Engineering an antibody Fv against a helix-turn-helix regulator

The target is a helix-turn-helix transcriptional regulator from Erysipelotrichaceae, or possibly one domain of it: MTQQKGGYMKVDVDKLNEEIQKKEWSINELAKHSGVDKSTISRLLNGRSCSVATAQSLVSALGISSKKAGSIFFGN

The starting antibody Fv has these heavy and light chains: VH: QVQLVQSGAEVKKPGASVKVSCKAFGYTFTDYYMHWVRQAPGQGLEWVGWIDPEEDLARYAQKFQGRVTMTRDTSISTAYMELSRLRSDDTAVYYCARGHKIGSTDGGGYWGQGTMVTVSS VL: DIQMTQSPSSVSASVGDRVTIACQASQSVFKFLNWYQQRPGKAPQLLIYKANNLQSGVPSRFSGSGSGTDFTLTINSLQPEDFATYYCQQYLSLPYTFGGGTKLEIK

The two are predicted to dock like this:
Amino acid sequence: MTQQKGGYMKVDVDKLNEEIQKKEWSINELAKHSGVDKSTISRLLNGRSCSVATAQSLVSALGISSKKAGSIFFGN
Amino acid sequence: QVQLVQSGAEVKKPGASVKVSCKAFGYTFTDYYMHWVRQAPGQGLEWVGWIDPEEDLARYAQKFQGRVTMTRDTSISTAYMELSRLRSDDTAVYYCARGHKIGSTDGGGYWGQGTMVTVSS
Amino acid sequence: DIQMTQSPSSVSASVGDRVTIACQASQSVFKFLNWYQQRPGKAPQLLIYKANNLQSGVPSRFSGSGSGTDFTLTINSLQPEDFATYYCQQYLSLPYTFGGGTKLEIK
């Protein structure tokens, strides 16, 4: 139950960035593959929380397992 | 308690290969990326690459692509870096360094003692 | 590649002084920046991670600040063991890159 509609999730930005770098993607490429705006991704990398929908889009684009996704995107 | 212990110094001729080992102690080896960084005599630090020891997946700086291979043996908590087709400008101290893990109070950043690799004819 | 420019390249200071070392990235690295200390003949040691987080066991006289492209390491009340070379490193984008280093020497 790590995904909540309308809720916000905390983000481990170091782990998120490691997954992005495993893909060898830029922020622009992540935006393109995930459909998440570059500005939203930039705010996440600055330590802001994200919506459940945004987390799901990033997890799907990055091909992250359910276990690893829970360690990157988590509730309070 | 976290400790990274590297293999001993190596002297090689141009064109040869070298394989440096880095044995990890005091933590769960597969929870952290292992980085390799080198330092030529009297010079600064240069990142060579990293390996995710859980997934056995490595990424390298472009200048080393095709010459470097990073591997690991999880049964003995050991990472390896192999550099082939050595040149004199590969002469450097090679360090392994453990990355950061979220939820850890140590912040990561532990380094091995370094392995001197000298490439000379 | 993201270029990391450190300044100054060297600084002379006395025990008890406050020293500030700057690091500039060629493009935003957000807070993905580390600071390392390297004593002669030794491996580097992490001081600050994520721009402003003090590594465990590092004295509180060390601090980091900044975000984006401009970062600062500050050492308050220098001690004899602080005379070393300091490096910044960005870890946003591969290849991870280091600044050229700042050698801190006793005056």

The site is mostly helical. At one end, target K22 is surrounded by heavy Y33, W50 and L57 and forms salt bridges with heavy D52 and E55, while heavy R59 pairs with target E24 in a loop. In the middle, the backbone of light CDR3 hydrogen-bonds to target N17 and Q21. At the other end, light F30 and F32 cover the surface around target L45, and light K50 pairs with target D14.

Residues are numbered sequentially along each chain, not by an antibody convention. All the structures, gains, losses and neutral effects described here are computed estimates, not measurements.

Binding by the light F30S mutant is predicted to trail far behind that of the starting design. Light F30, in CDR1, lies against target I27, S42, L45 and N46, but with serine there the model finds no reliable binding arrangement. Serine is probably too small to cover this partly nonpolar patch.

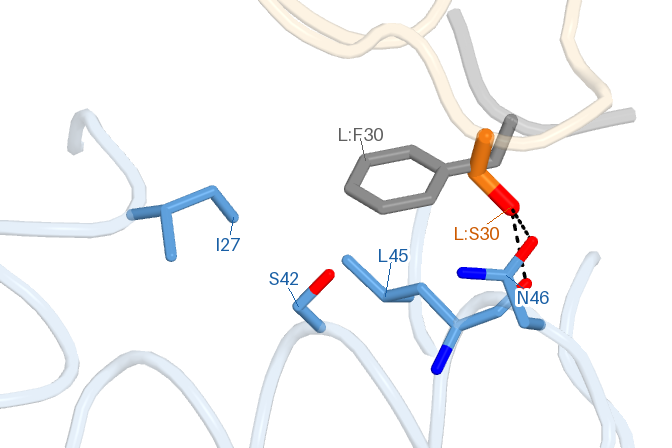
Light F30S is shown beside target I27, S42, L45 and N46, with the old side chain gray, the new one orange and target residues blue. Throughout, dashed lines are the polar contacts of just the one model drawn; a bond that most other predictions lack is treated as absent in the text.

Predicted binding after light F32T/L92S is much weaker. Light F32 ordinarily touches target V13, D14, N17 and L45, and the backbone of light L92 hydrogen-bonds to target N17 and Q21. With small polar residues at both positions, the Fv cannot be placed with confidence. This mutant cannot show how much each substitution contributes.

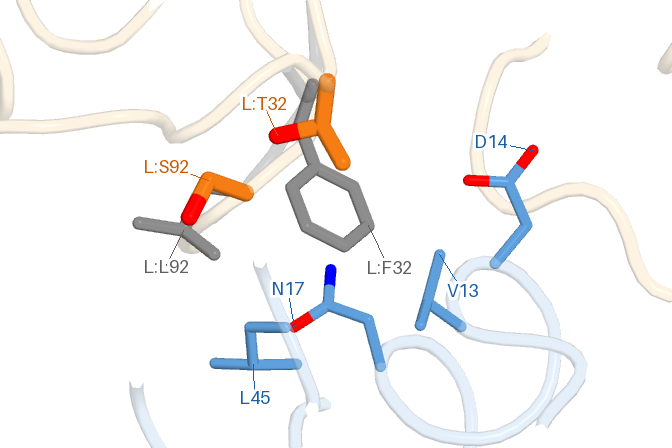
Light F32T/L92S is overlaid on the earlier design's pose, beside target V13, D14, N17 and L45.

The heavy R59Y substitution is predicted to hurt binding badly. This CDR2 arginine rests against target K22 and E24, hydrogen-bonding to the backbone of the former and forming a salt bridge with the latter. The mutant yields no trustworthy complex, plausibly because tyrosine supplies bulk without the positive charge.

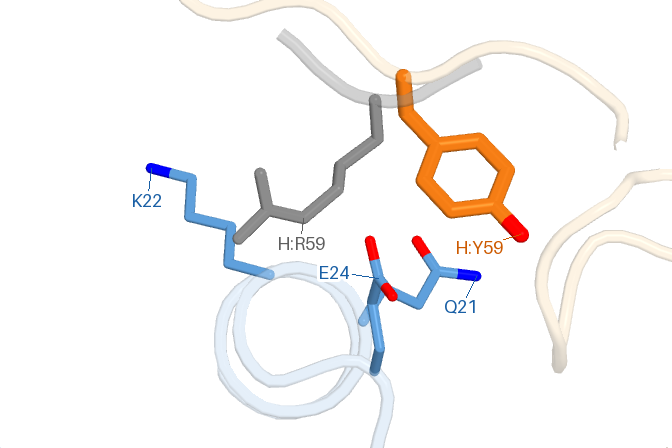
Heavy R59Y is shown with target Q21, K22 and E24.

The computed outcome of heavy W50T is a large loss of binding. The tryptophan lies against target K22, whereas threonine leaves the binding arrangement uncertain. A broad ring can shelter the hydrocarbon stem of a lysine and support neighboring antibody loops, and threonine may fail at either task.

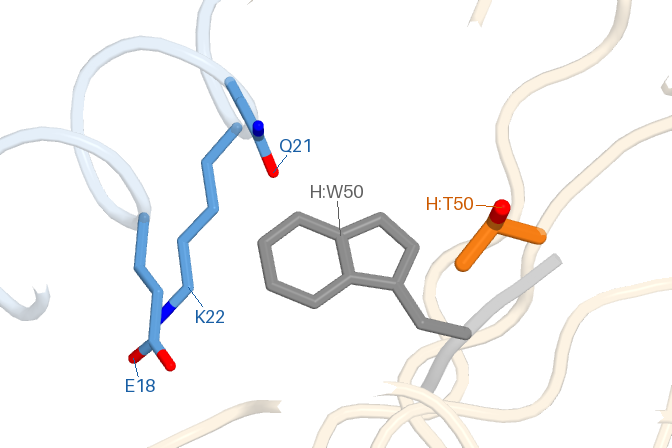
Heavy W50T is shown with target E18, Q21 and K22.

Modelled binding by the light F32L mutant falls well short of that of the starting design. Leucine keeps the contacts with target V13 and N17 but loses those with D14 and L45. Hydrophobicity alone seems insufficient without the reach and flat face of the ring.

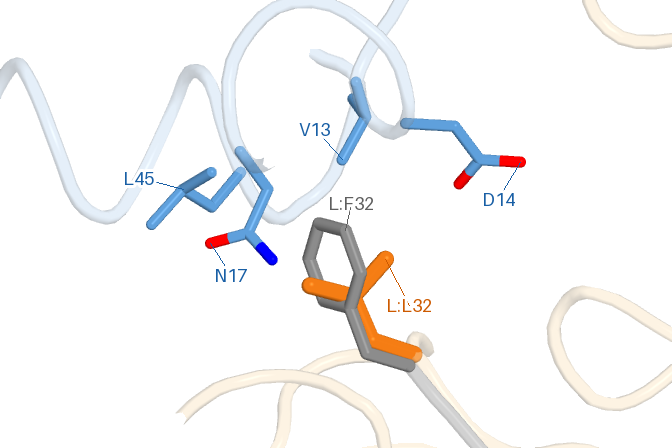
Light F32L is shown with target V13, D14, N17 and L45.

Binding after light S93D is expected to be much weaker. Serine and aspartate at this CDR3 position both merely graze target Q21, and heavy Y33 even gains a hydrogen bond to target E18. These contacts do not explain the loss.

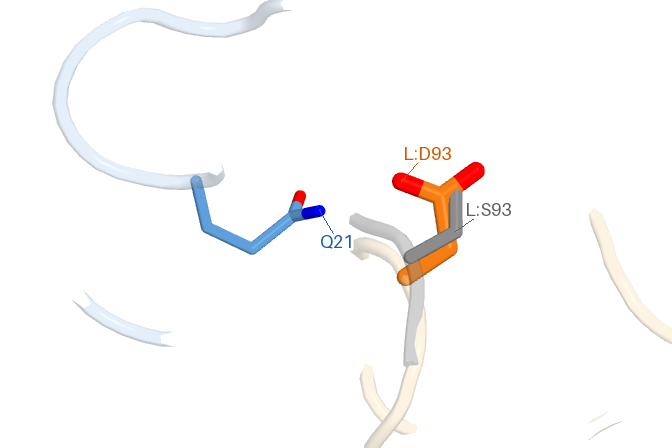
Light S93D is shown with target Q21.

The heavy Y33F/R59S substitutions severely hurt predicted binding. Heavy Y33 contacts target E18 and K22 and hydrogen-bonds to the latter. Phenylalanine lacks its hydroxyl, while serine cannot reproduce the salt bridge from heavy R59 to target E24. No dependable complex emerges, and the two effects cannot be separated.

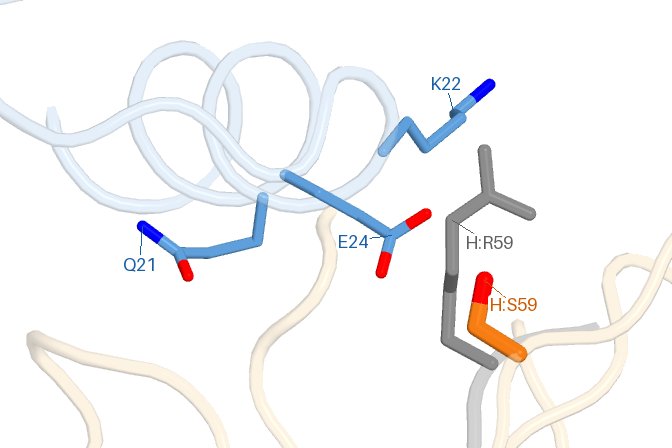
Heavy R59S is shown with target Q21, K22 and E24, with the mutant overlaid on the earlier design's pose.

The predicted outcome of light K31R is a gain in binding. Neither lysine nor arginine at this CDR1 position holds a lasting contact with the target. Elsewhere, hydrogen bonds appear from the heavy G103 backbone to target E18, and from light Y96 and the light Y91 backbone to target Q21, which loses its bond to the light L94 backbone. The benefit is presumably indirect, perhaps a change in how the loops settle. This mutant becomes the best design so far, and light K31R is carried forward.

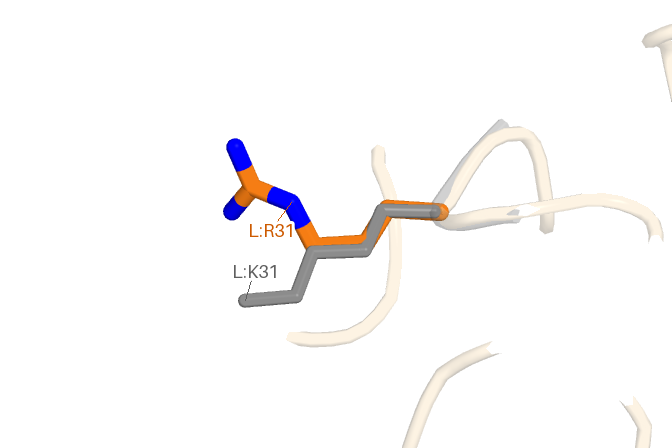
Light K31R is shown with no target residue near enough to draw.

Binding by the heavy I102S mutant is predicted to surpass that of the best design so far. In that design, the CDR3 isoleucine only brushes target E18. Serine hydrogen-bonds to it and contacts target K15. Meanwhile, heavy R59 gains packing against target K22, heavy Y33 loses it, and the heavy G103 bond disappears. A polar residue probably suits this charged surface better than a hydrophobic one. Heavy I102S is kept alongside light K31R.

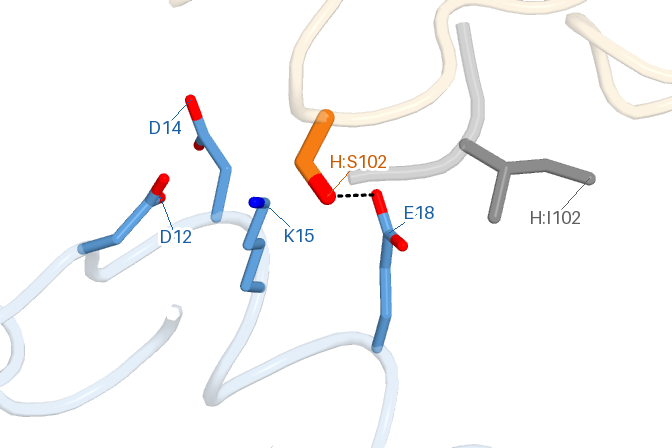
Heavy I102S is shown with target D12, D14, K15 and E18, with the old binder overlaid on the new pose.

Computed binding after light F30Y is about the same. Tyrosine keeps the contacts with target S42, L45 and N46 and adds a hydrogen bond to S42, but loses touch with target I27. Taken with the serine result, this suggests that the ring matters and the hydroxyl offers no net benefit. Phenylalanine stays.

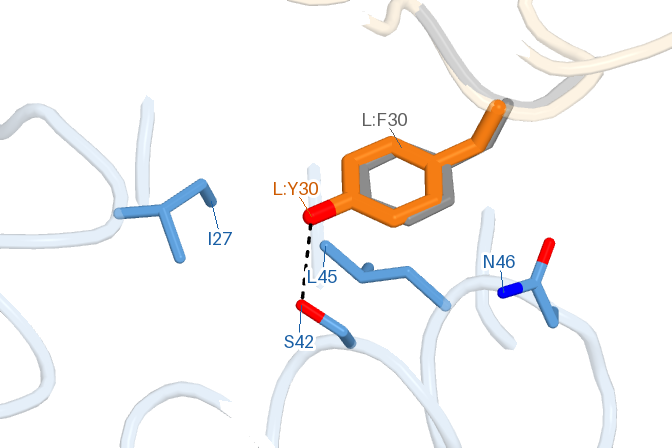
Light F30Y is shown with target I27, S42, L45 and N46.

The light K50S substitution greatly hurts modelled binding. The CDR2 lysine forms a salt bridge with target D14, which serine scarcely reaches. Among other shifts, light Y91 gains a hydrogen bond to target D14 but loses its backbone bond to target Q21, and heavy D52 comes near the like-charged target E18. The missing charge pair is the simplest explanation.

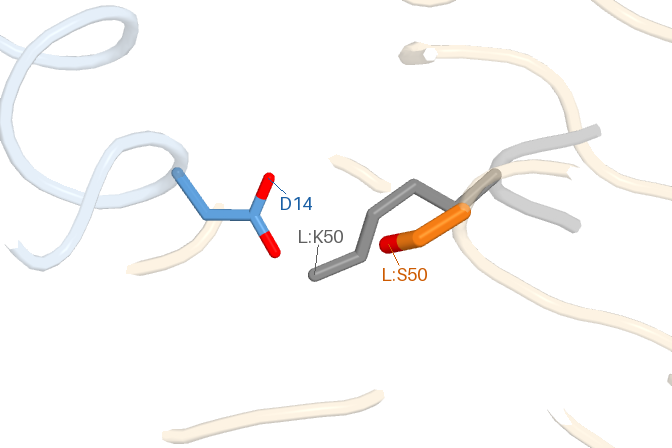
Light K50S is shown with target D14.

The expected outcome of light F32N is a large loss of binding. Where phenylalanine spans target V13, D14, N17 and L45, asparagine makes only glancing contact with D14 and N17. Heavy R59 also loses its packing against target K22. Like leucine, the small amide appears unable to fill the space left by the ring.

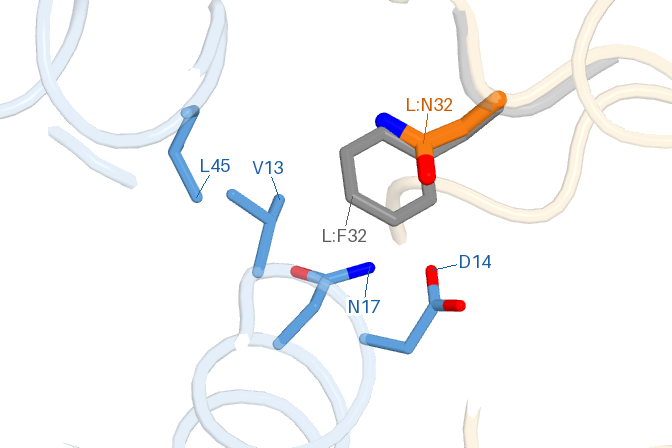
Light F32N is shown with target V13, D14, N17 and L45.

Predicted binding by the heavy S102K mutant resembles that of the best design so far. Lysine gives up the contact with target K15 and the hydrogen bond to target E18, and losses elsewhere include the salt bridge from heavy E55 to target K68. In possible compensation, the heavy G103 backbone bonds to target E18 again and heavy T105 meets target D14. The earlier gain may therefore owe more to replacing isoleucine with a polar residue than to any one bond. Serine stays.

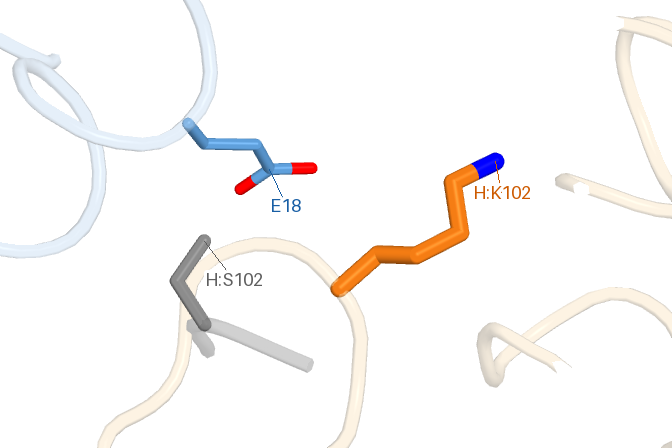
Heavy S102K is shown with target E18, with the old binder overlaid on the new pose.

Binding after heavy Y33K/light F30K is predicted to be far weaker. The substitutions remove one ring from target E18 and another from target I27, S42, L45 and N46, and the model no longer settles on a credible complex. Flexible, charged lysines are probably poor replacements for these packing surfaces, although neither substitution can be blamed alone.

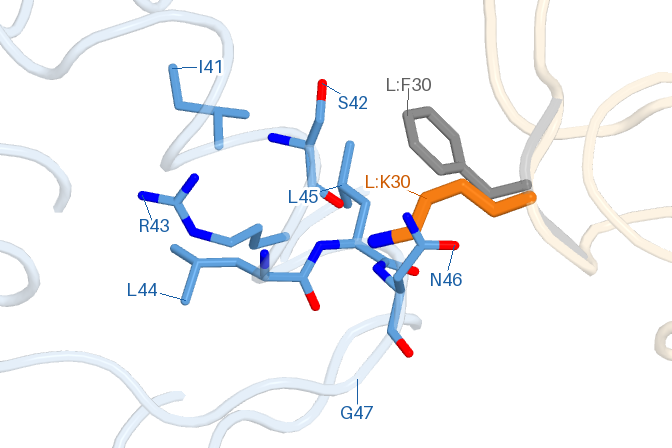
Light F30K is shown with target I41 through G47, with the mutant overlaid on the earlier design's pose.

The light F32D substitution sharply hurts computed binding. The ring's contacts with target V13, D14, N17 and L45 vanish, and the new carboxylate sits close to target D14. Charge repulsion probably compounds the loss of packing seen with the other replacements here.

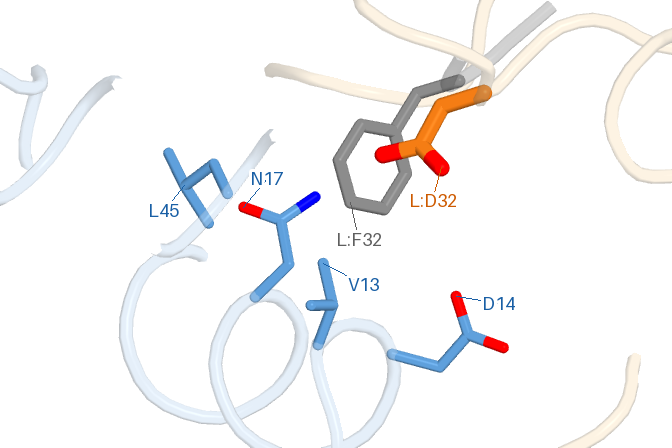
Light F32D is shown with target V13, D14, N17 and L45.

The modelled outcome of light L92T is a large loss of binding. With leucine, the backbone hydrogen-bonds to target N17 and Q21, whereas threonine hardly meets either. Packing is also lost between light L94 and target Q21, and between heavy R59 and target K22. A side chain can matter even when the backbone makes the bonds, and threonine, which branches close to the main chain, may alter the shape of the loop.

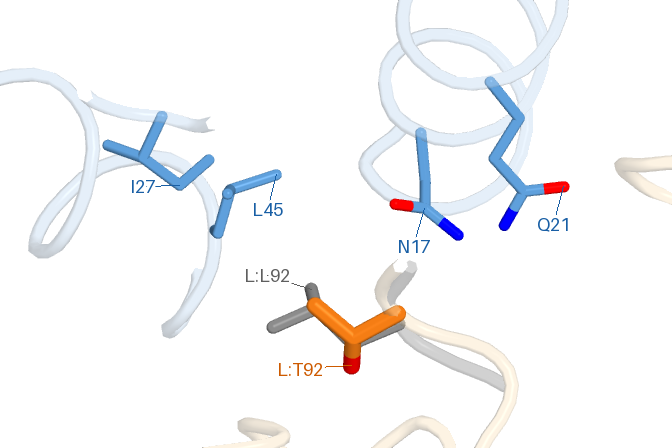
Light L92T is shown with target N17, Q21, I27 and L45.

Binding by the heavy E54D/light S93Q mutant is predicted to exceed that of the best design so far. Neither acid at heavy position 54 contacts the target consistently. At light position 93, serine only skims target Q21, whereas the longer glutamine rests against target S26 in a loop. Packing is lost between heavy R59 and target K22, light F30 and target I27, and light L94 and target Q21. The new contact may help, but neither substitution is tested alone. Both are carried forward.

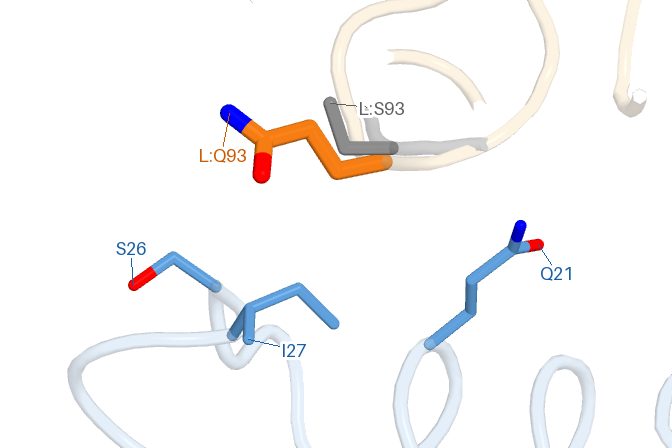
Light S93Q is shown with target Q21, S26 and I27.

Expected binding after heavy R59E is much weaker. Arginine bonds to the backbone of target K22 and pairs with target E24, while the glutamate mutant has no reliable placement. As with tyrosine and serine, the positive charge is gone, and glutamate may also repel target E24. Arginine stays.

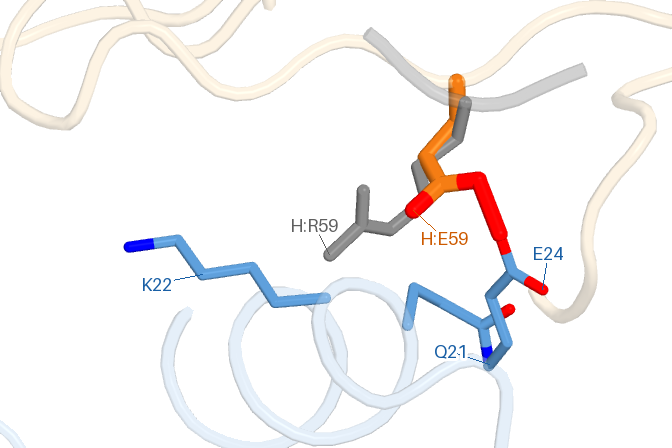
Heavy R59E is shown with target Q21, K22 and E24.

The best design overall combines heavy E54D/I102S with light K31R/S93Q: VH: QVQLVQSGAEVKKPGASVKVSCKAFGYTFTDYYMHWVRQAPGQGLEWVGWIDPDEDLARYAQKFQGRVTMTRDTSISTAYMELSRLRSDDTAVYYCARGHKSGSTDGGGYWGQGTMVTVSS VL: DIQMTQSPSSVSASVGDRVTIACQASQSVFRFLNWYQQRPGKAPQLLIYKANNLQSGVPSRFSGSGSGTDFTLTINSLQPEDFATYYCQQYLQLPYTFGGGTKLEIK

It is predicted to bind far better than the starting design, and its interface is modelled with confidence.

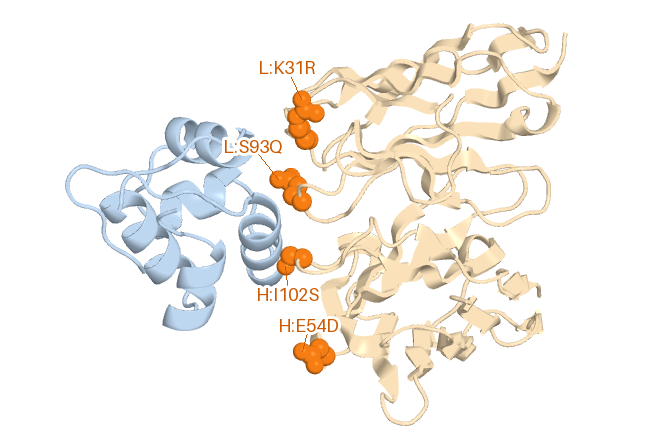
The whole final complex is shown with the target pale blue, the binder pale orange and the side chains that differ from the start as orange spheres.

For this target, the predictions favor aromatic packing and complementary charges around a hydrogen-bonded center. Light position 30 suits phenylalanine or tyrosine against target S42, L45 and N46, and light position 32, beside target N17, prefers phenylalanine to every replacement tried. Positive side chains are favored at light K50 and heavy R59, opposite target D14 and E24, while the acidic heavy D52 and E55 pair with target K22. Heavy Y33 meets target E18, and heavy W50 is best left large, although it makes no clear contact in the final complex. In the center, the backbones of light Y91 and L92 hold target N17 and Q21, with light Y96 also bonding to Q21.

Around this core, the predictions favor a polar residue at heavy position 102, arginine at light position 31, and light Q93 together with heavy D54. They argue against shrinking the aromatic residues, removing the positive partners of target D14 and E24, replacing light L92 with a small polar residue, or placing an acid at light position 32, light position 93 or heavy position 59.